# Side-chain substitutions at a nanobody interface with an FAD-binding protein

The target is an FAD-binding domain-containing protein from Pseudomonadota.

Target sequence: MKTQVAIIGAGPSGLLLGQLLHKAGIDTVIVERQTPDYVLGRIRAGVLEQGTVDMLREAGVARRMDAEGLVHEGVELLMGGKRVRIDLKALTGGKTVMVYGQTEVTRDLMEARAACAAPIIYSADKVQPHDMKGAQPYITYEKDGQLQRIDCDYIAGCDGFHGVARKSIPKTC

Starting nanobody, numbered sequentially along the chain: QVQLQESGGGLVQPGGSLRLSCAASGTSSKIPNAGWYRQAPGKERELVASIYQSGLTFYAESVEGRFTISRDNVKNTLYLQMNSLKPEDTAMYYCRDFQYGSWGQGTQVTVSS

Folding the sequences together gives this model.
Amino acid sequence: MKTQVAIIGAGPSGLLLGQLLHKAGIDTVIVERQTPDYVLGRIRAGVLEQGTVDMLREAGVARRMDAEGLVHEGVELLMGGKRVRIDLKALTGGKTVMVYGQTEVTRDLMEARAACAAPIIYSADKVQPHDMKGAQPYITYEKDGQLQRIDCDYIAGCDGFHGVARKSIPKTC
Amino acid sequence: QVQLQESGGGLVQPGGSLRLSCAASGTSSKIPNAGWYRQAPGKERELVASIYQSGLTFYAESVEGRFTISRDNVKNTLYLQMNSLKPEDTAMYYCRDFQYGSWGQGTQVTVSS
């Protein structure tokens, strides 16, 4: 198999990178060691920073988040038995937070990957990158007892949700 | 490899029902993560419904409440129950395994009075 970017990991960061590259007309293959259920079952806190929200919108994966998510302009703290409100919007120059679960983000990204029918391989054993600094990068893995190979121009390592909004496409995320 | 064969399409009147089947075979006949897609004439292929290993399902807005995706793990068969069919549901319907990326040849559904 040949592609432009081989992505290792189908957590939120790998899926999001795949969608951004797909929208840019770049061919990708995602390879994941775990099952889809395992990846979806990695539940984290349900609050998204504006930068992450903006990237999901850029990826075209924000419709459900925007319809069902909750935007908060401030928080209340309980300090010494008293309530103190902190106005996040006023203190941050207009930034807000989105209350929308990490499982929901991952589900939306998985559905977007399926909708564009771009290749994604789950339950891949012994995933190994090769020649990452050379002219001919490739990935090997085992699937159903058979050795498989993906030739590519770049390898991106994506292992969970690591603030993908910070950088261009790296060999690691 | 997995080989997919769709069946159960046909001509039906508006408001009617059909049940599509997708039989998996080959060296790996398991389809734990899969979906139904459709392609109407002159349009792009679109995802209609998907099912994951846990039983989690997703539906396109245009079919939600009318279509039901299911799977028989013993027969390695994916199903799409299509109720309250409309003329706009007319398309070639395909199943796809997400892990191997295989497509079947499709089955035609035509909803016409």

All structures and outcomes here come from comparing computed models, not from measurement.

## CDR1, CDR2 and the base of CDR3

The first mutant combines N33Y, S54G and R96L. In the starting binder, Asn33 in CDR1 grazes target Pro36, Ser54 in CDR2 hydrogen-bonds to target Asp37, and Arg96 in CDR3 rests on target Ala117 and bonds to its backbone. Against the starting design, this variant wins on predicted affinity by a wide margin. Tyr33 lies against target Tyr122, Gly54 gives up the hydrogen bonds, and Leu96 still covers target Ala117. Added nonpolar contact may outweigh the lost bonds, though no single substitution can be credited. All three are carried forward.

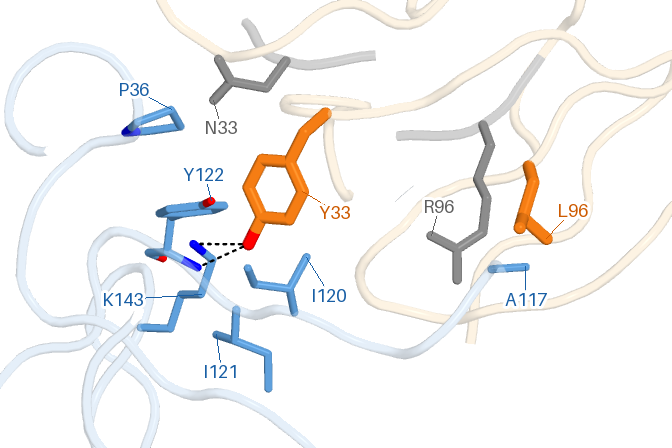
N33Y and R96L near target Pro36, Ala117 and Tyr122, with old side chains in gray, new ones in orange and target residues in blue. Dashes in these pictures mark polar contacts in a single prediction; the text goes by what most predictions agree on, which may be fewer bonds.

L56I and L96E alter two binder leucines, which touch target Leu40 and Ala117, respectively. According to the prediction, the pair makes the binder much worse at holding the target. The model finds no reliable placement, so new contacts are unknown, but a carboxylate would plausibly be costly to bury against alanine.

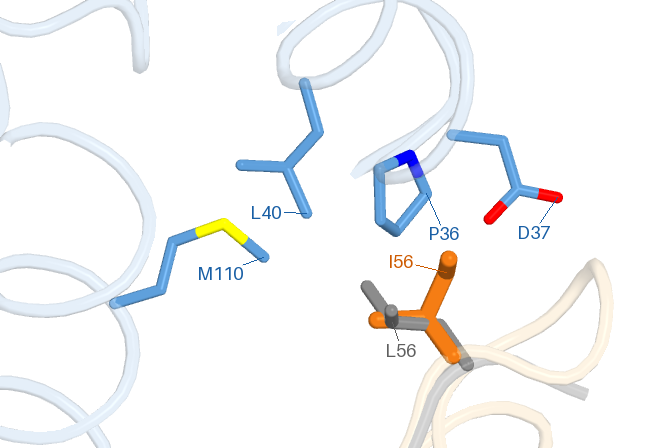
L56I, overlaid on the earlier pose, near target Pro36, Asp37 and Leu40.

Y52F and F58M change the CDR2 aromatics: Tyr52 contacts target Pro36, Met110 and Tyr122, and Phe58 contacts target Arg107 and Met110. Under these substitutions, computed affinity moves sharply downward. Phe52 loses target Tyr122, Met58 trades target Met110 for Glu111, and binder Glu61 loses its salt bridge to target Arg63. Either change could loosen the fit against the helix bearing target Met110.

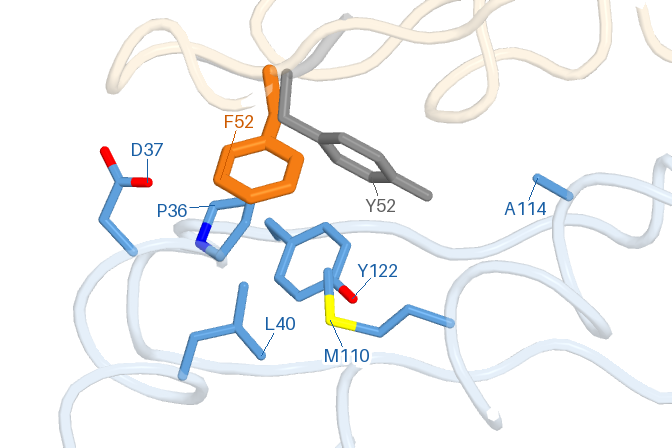
Y52F among target Pro36, Met110 and Tyr122.

The next mutant pairs Q53E with L56I in CDR2, where Gln53 only brushes target Asp37 and Ser123, and Leu56 meets target Leu40. With this pair, the binder ends up binding better in the model. Glu53 settles on target Pro36, and Ile56 spans target Pro36, Asp37 and Leu40, suggesting a closer fit to this short helix. Both substitutions enter the running best, which makes L96E the likelier cause of the earlier loss with L56I.

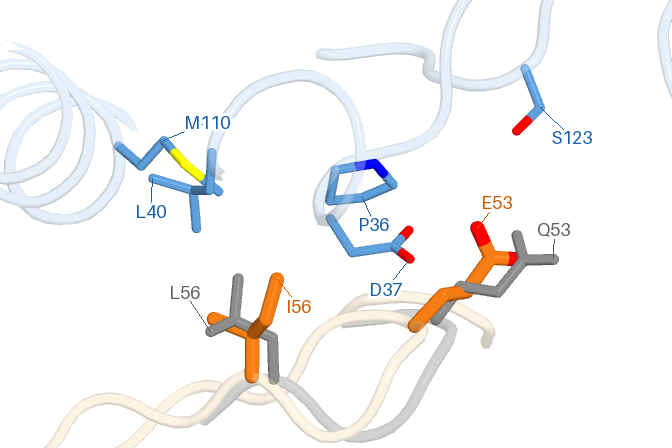
Q53E and L56I beside target Pro36, Asp37, Leu40 and Ser123.

## Around the target loop from Ala117 to Ser123

L96I and Y100H both lie in CDR3, where Leu96 covers target Ala117 and Tyr100 skims target Met1. The predicted change in binding is a large decrease. The new residues keep the same partners, so their contacts do not explain it. Framework Tyr37, however, stops packing against target Ala114 and bonds to the backbone of target Ala117, perhaps because the β-branched isoleucine shifts its surroundings.

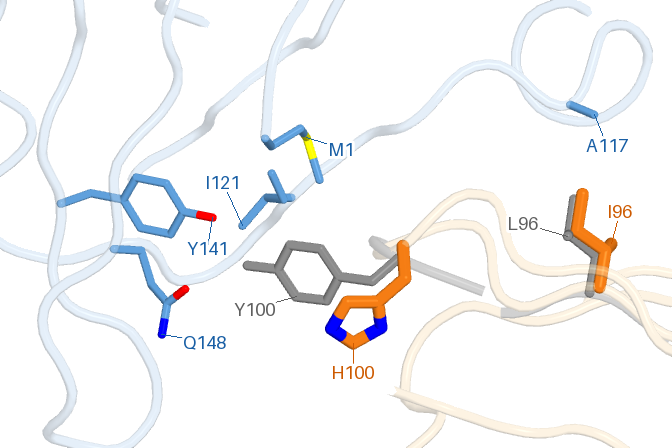
L96I and Y100H with target Met1, Ala117 and Ile121.

Y33W and L96D come next. Binder Tyr33 packs against target Tyr122 and hydrogen-bonds to its backbone and to target Lys143, while Leu96 sits on target Ala117. Against the running best, the variant loses heavily on predicted affinity. Neither new residue holds a stable contact, and the nanobody docks differently. This again suggests that an acid is unsuitable at binder position 96, although tryptophan may contribute.

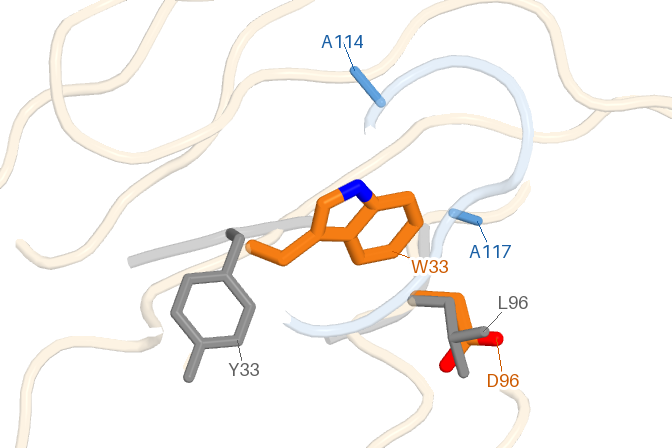
Y33W and L96D near target Ala114 and Ala117, with the earlier binder overlaid on the mutant's pose.

Another mutant joins Y33W, Y52W and Y100H, replacing binder tyrosines that meet target Tyr122 and Lys143 (Tyr33), target Pro36, Met110 and Tyr122 (Tyr52), and, faintly, target Met1 (Tyr100). According to the prediction, the set makes the binder worse at holding the target. Both tryptophans reach target Ile120, and His100 stays peripheral. Broader contact thus need not help, possibly because Trp33 forfeits the bond to target Lys143 or because two indoles crowd one site.

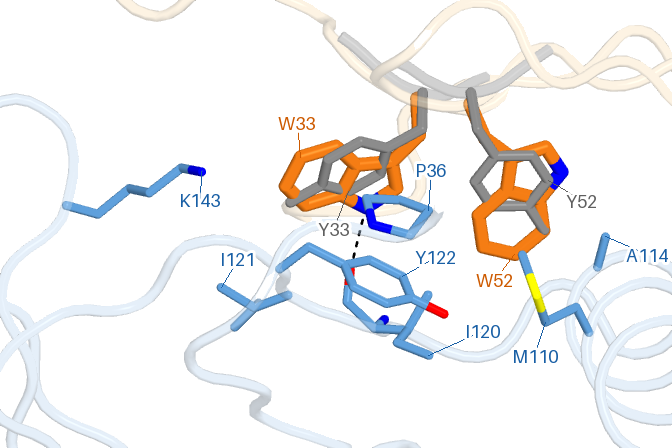
Y33W and Y52W facing target Pro36, Met110, Ile120 and Tyr122.

F98D and Q99N change the middle of CDR3. Phe98 lies on target Ala114 and shares a backbone hydrogen bond with target Ile120, while Gln99 lightly touches the same loop. Under this pair, modelled affinity moves downward. Asp98 forms a salt bridge with target Lys143, which Asn99 only grazes, but binder Tyr33 loses both hydrogen bonds. An ion pair probably cannot repay the lost packing and backbone pairing.

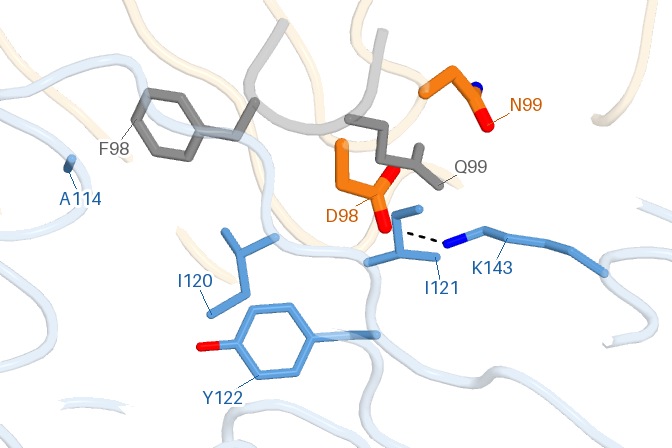
F98D and Q99N with target Ala114, Ile120 and Lys143.

## CDR2 and the target helices

E53A and I56L replace binder Glu53, which rests on target Pro36, and Ile56, which covers target Pro36, Asp37 and Leu40. Here the binder is expected to end up binding worse. Ala53 scarcely reaches target Asp37, and Leu56 retains only target Leu40. The result supports the value of covering this helix, without separating the two positions.

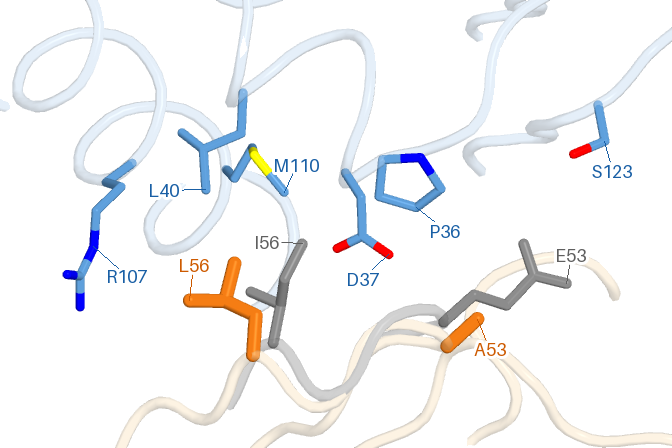
E53A and I56L beside target Pro36, Asp37 and Leu40.

F58K and Y59H affect the end of CDR2, where Phe58 lies across target Arg107, Met110 and Glu111, and Tyr59 just reaches the last of these. The computed change in binding is a steep decrease. No dependable complex emerges. Lysine offers no flat face to the helix and would bring positive charge near target Arg107, either of which could matter.

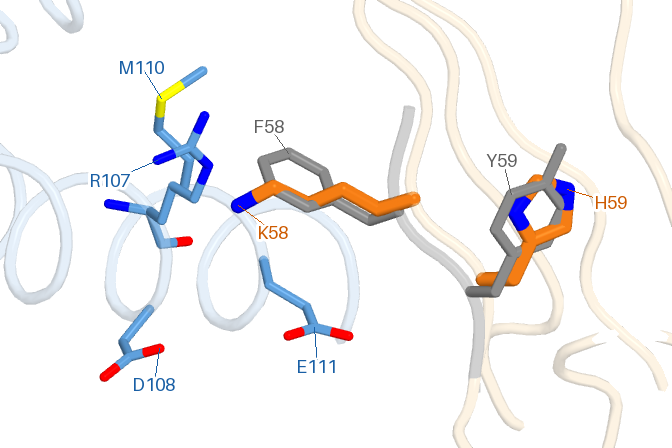
F58K and Y59H, overlaid on the earlier pose, near target Arg107, Met110 and Glu111.

## The three CDRs across the target's loop and helices

Y33Q, I56K and Q99Y alter one residue in each CDR. Tyr33 bonds to target Tyr122 and Lys143, Ile56 covers target Pro36, Asp37 and Leu40, and Gln99 makes glancing contacts around target Ile121. Against the running best, this variant loses greatly on predicted affinity. Its placement is too uncertain to interpret, though lysine on the largely nonpolar patch facing binder position 56 is a plausible liability.

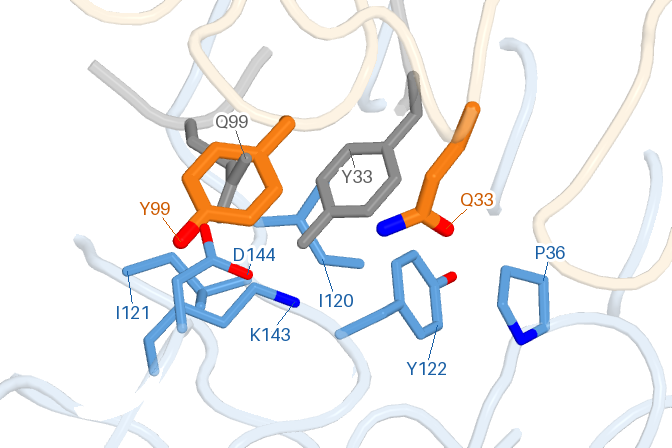
Y33Q and Q99Y with target Ile121, Tyr122 and Lys143.

Y33N restores the starting asparagine and is paired with F98Q. The outgoing Tyr33 engages target Tyr122 and Lys143, and Phe98 engages target Ala114 and Ile120. According to the prediction, the pair makes the binder better at holding the target. Asn33 hydrogen-bonds to the backbone of target Ile120. Gln98 preserves the phenylalanine's contacts, adds packing against target Ile120 and bonds to the backbone of target Ala118, while binder Lys30 gains a salt bridge to target Asp144. Neutral amides seem to suit the loop's exposed peptide groups, and both substitutions are carried forward.

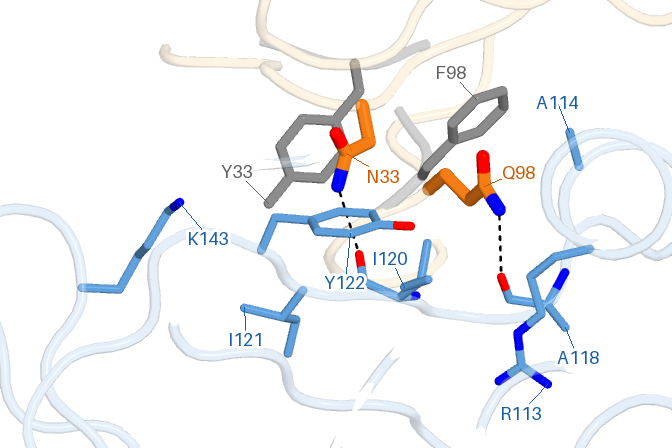
Y33N and F98Q along target Ala114, Ala118, Ile120 and Tyr122.

G54L and F58S return to CDR2, where Gly54 hardly meets target Asp37 and Phe58 spans target Arg107, Met110 and Glu111. Under these substitutions, predicted affinity moves far downward. Leu54 gains contact with target Thr35 and Asp37, but Ser58 keeps only target Glu111, to which it hydrogen-bonds. A small polar group probably cannot replace the ring, and the leucine may also displace CDR2, since binder Tyr52 and Glu53 both lose contacts.

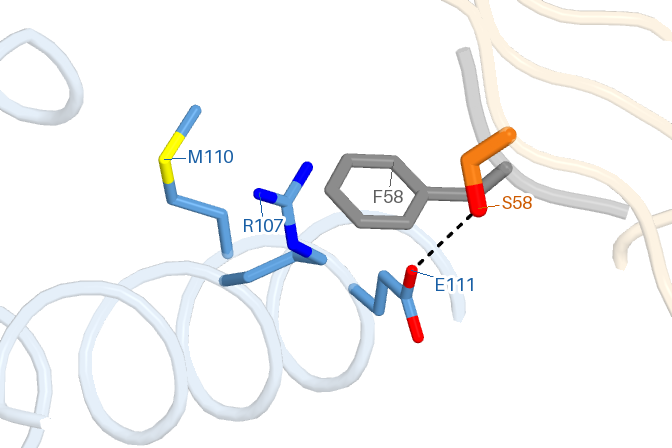
F58S opposite target Arg107, Met110 and Glu111.

N33W, Q99Y and Y100D replace binder residues that touch the target at the Ile120 backbone, Ile121 and Met1, respectively. With this trio, the binder ends up binding much worse in the model. Trp33 keeps the backbone bond, Tyr99 adds a hydrogen bond to target Tyr141, and Asp100 has no lasting partner. Binder Tyr52, Glu53 and Gln98 each lose packing, so the larger rings may gain contacts at their neighbours' expense.

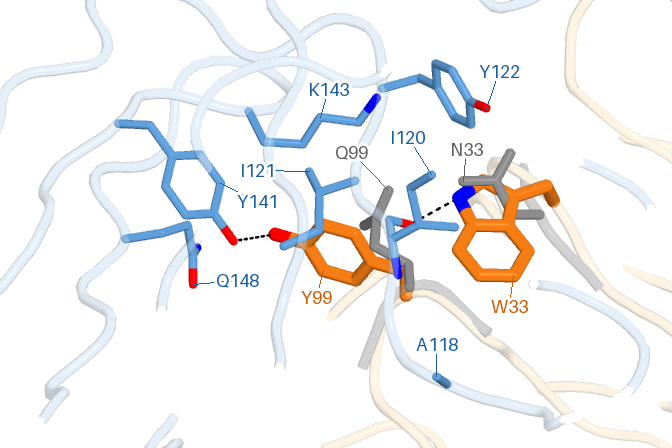
N33W and Q99Y near target Ile120, Ile121, Tyr122 and Tyr141.

Q98Y and G101A alter CDR3, where Gln98 engages target Ala114, Ala118 and Ile120, and Gly101 has no persistent contact. The predicted change in binding is essentially none, and the running best is retained. Tyr98 keeps only the backbone pairing with target Ile120, but Ala101 meets target Pro119 and binder Gln99 bonds to target Lys143. These gains may offset the lost contacts.

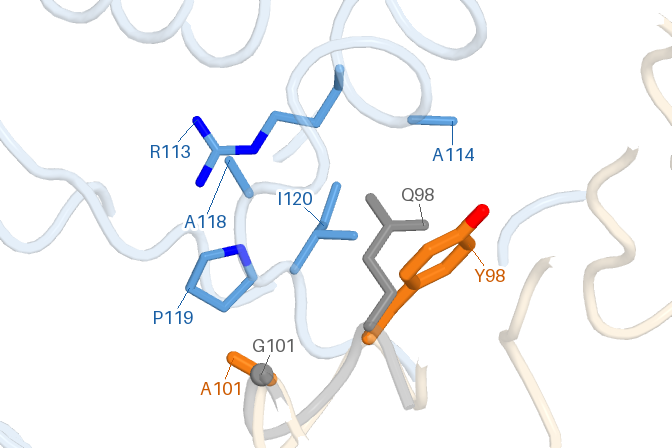
Q98Y and G101A beside target Ala114, Pro119 and Ile120.

G54Y, I56K and F58Y change the CDR2 residues that skim target Asp37, cover target Pro36, Asp37 and Leu40, and span target Arg107, Met110 and Glu111, respectively. Against the running best, the variant loses by a wide margin on computed affinity. Tyr54 reaches target Pro36 and Asp37, but Lys56 leaves its patch and merely brushes target Arg107, while Tyr58 holds only target Glu111. Weaker nonpolar packing on both helices is a likely cause.

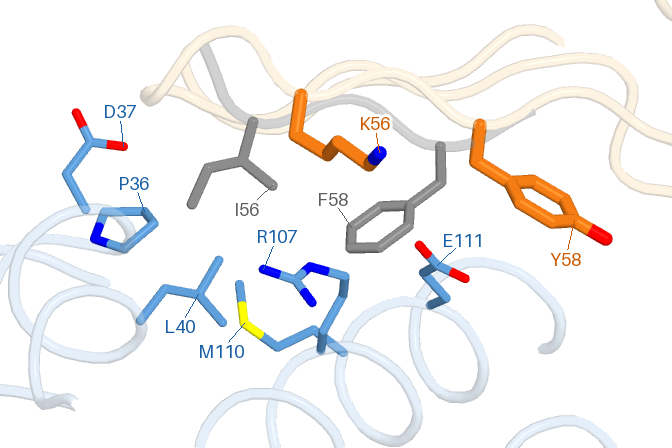
I56K and F58Y with target Leu40, Arg107, Met110 and Glu111.

Y52W, E53Q and I56V also lie in CDR2. Tyr52 touches target Pro36, Met110, Ile120 and Tyr122; Glu53 meets target Pro36, Tyr122 and Ser123 and forms a salt bridge with target Lys143; and Ile56 covers target Pro36, Asp37 and Leu40. Under these substitutions, predicted affinity hardly moves, and they are not kept. Trp52 extends to target Arg113 and Ala114, Gln53 retains a hydrogen bond to target Ser123 without the salt bridge, and Val56 keeps the isoleucine's partners. Preserving each side chain's general shape appears sufficient here.

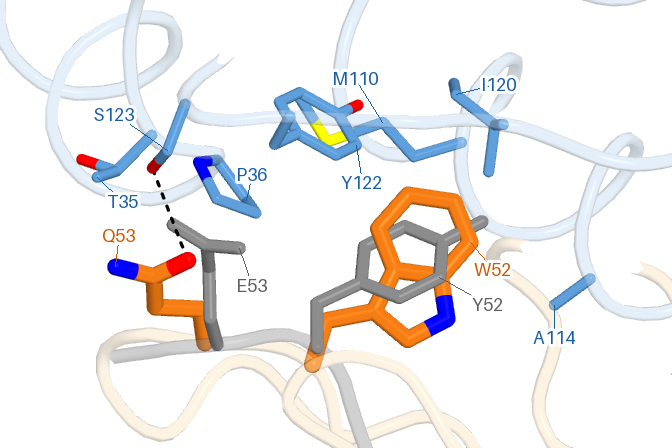
Y52W and E53Q among target Pro36, Met110, Ala114 and Ser123.

## The interface as a whole

The best design overall is the mutant produced by Y33N and F98Q. It differs from the start by Q53E, S54G, L56I, R96L and F98Q, and is predicted to bind far better.

Final sequence: QVQLQESGGGLVQPGGSLRLSCAASGTSSKIPNAGWYRQAPGKERELVASIYEGGITFYAESVEGRFTISRDNVKNTLYLQMNSLKPEDTAMYYCLDQQYGSWGQGTQVTVSS

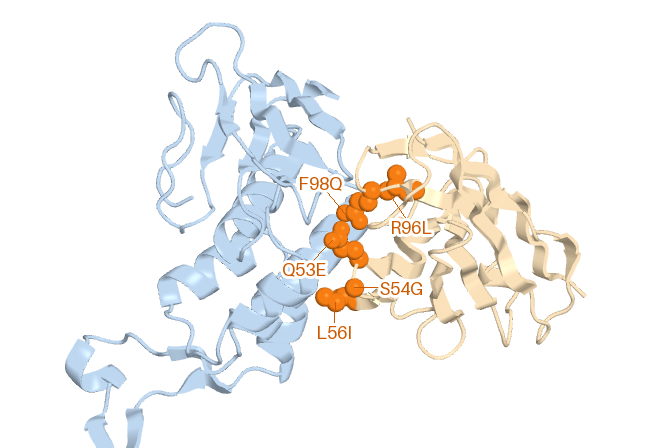
The whole final complex, with the target in pale blue, the binder in pale orange and side chains that differ from the start as orange spheres.

The predictions favor nonpolar coverage of the target's helices together with hydrogen bonds to its loop backbone, although every positional preference is inferred from combined substitutions. In CDR2, they favor an aromatic at position 52 between target Pro36 and Met110, glutamate or glutamine at 53, glycine at 54, isoleucine or valine at 56 beside target Leu40, and phenylalanine at 58 across target Arg107, Met110 and Glu111.

Along the target loop, the models prefer leucine at binder position 96 against target Ala117, and binder Asn33 with Gln98 for backbone hydrogen bonds. Tyrosine at 98 is tolerated alongside Ala101. Framework Tyr37, Leu47 and Trp103 cover the target's Ala114, Ala115 and Ala117, while binder Lys30 and Glu61 supply salt bridges, though none of these five positions is varied.

The predictions argue against acids at binder positions 96 and 98, lysine at 56, tryptophan at 33 and bulky residues at 54. Every tested replacement of binder Phe58 or Leu96, even a conservative one, accompanies a large predicted loss, so the models favor keeping that packing over gaining contacts elsewhere.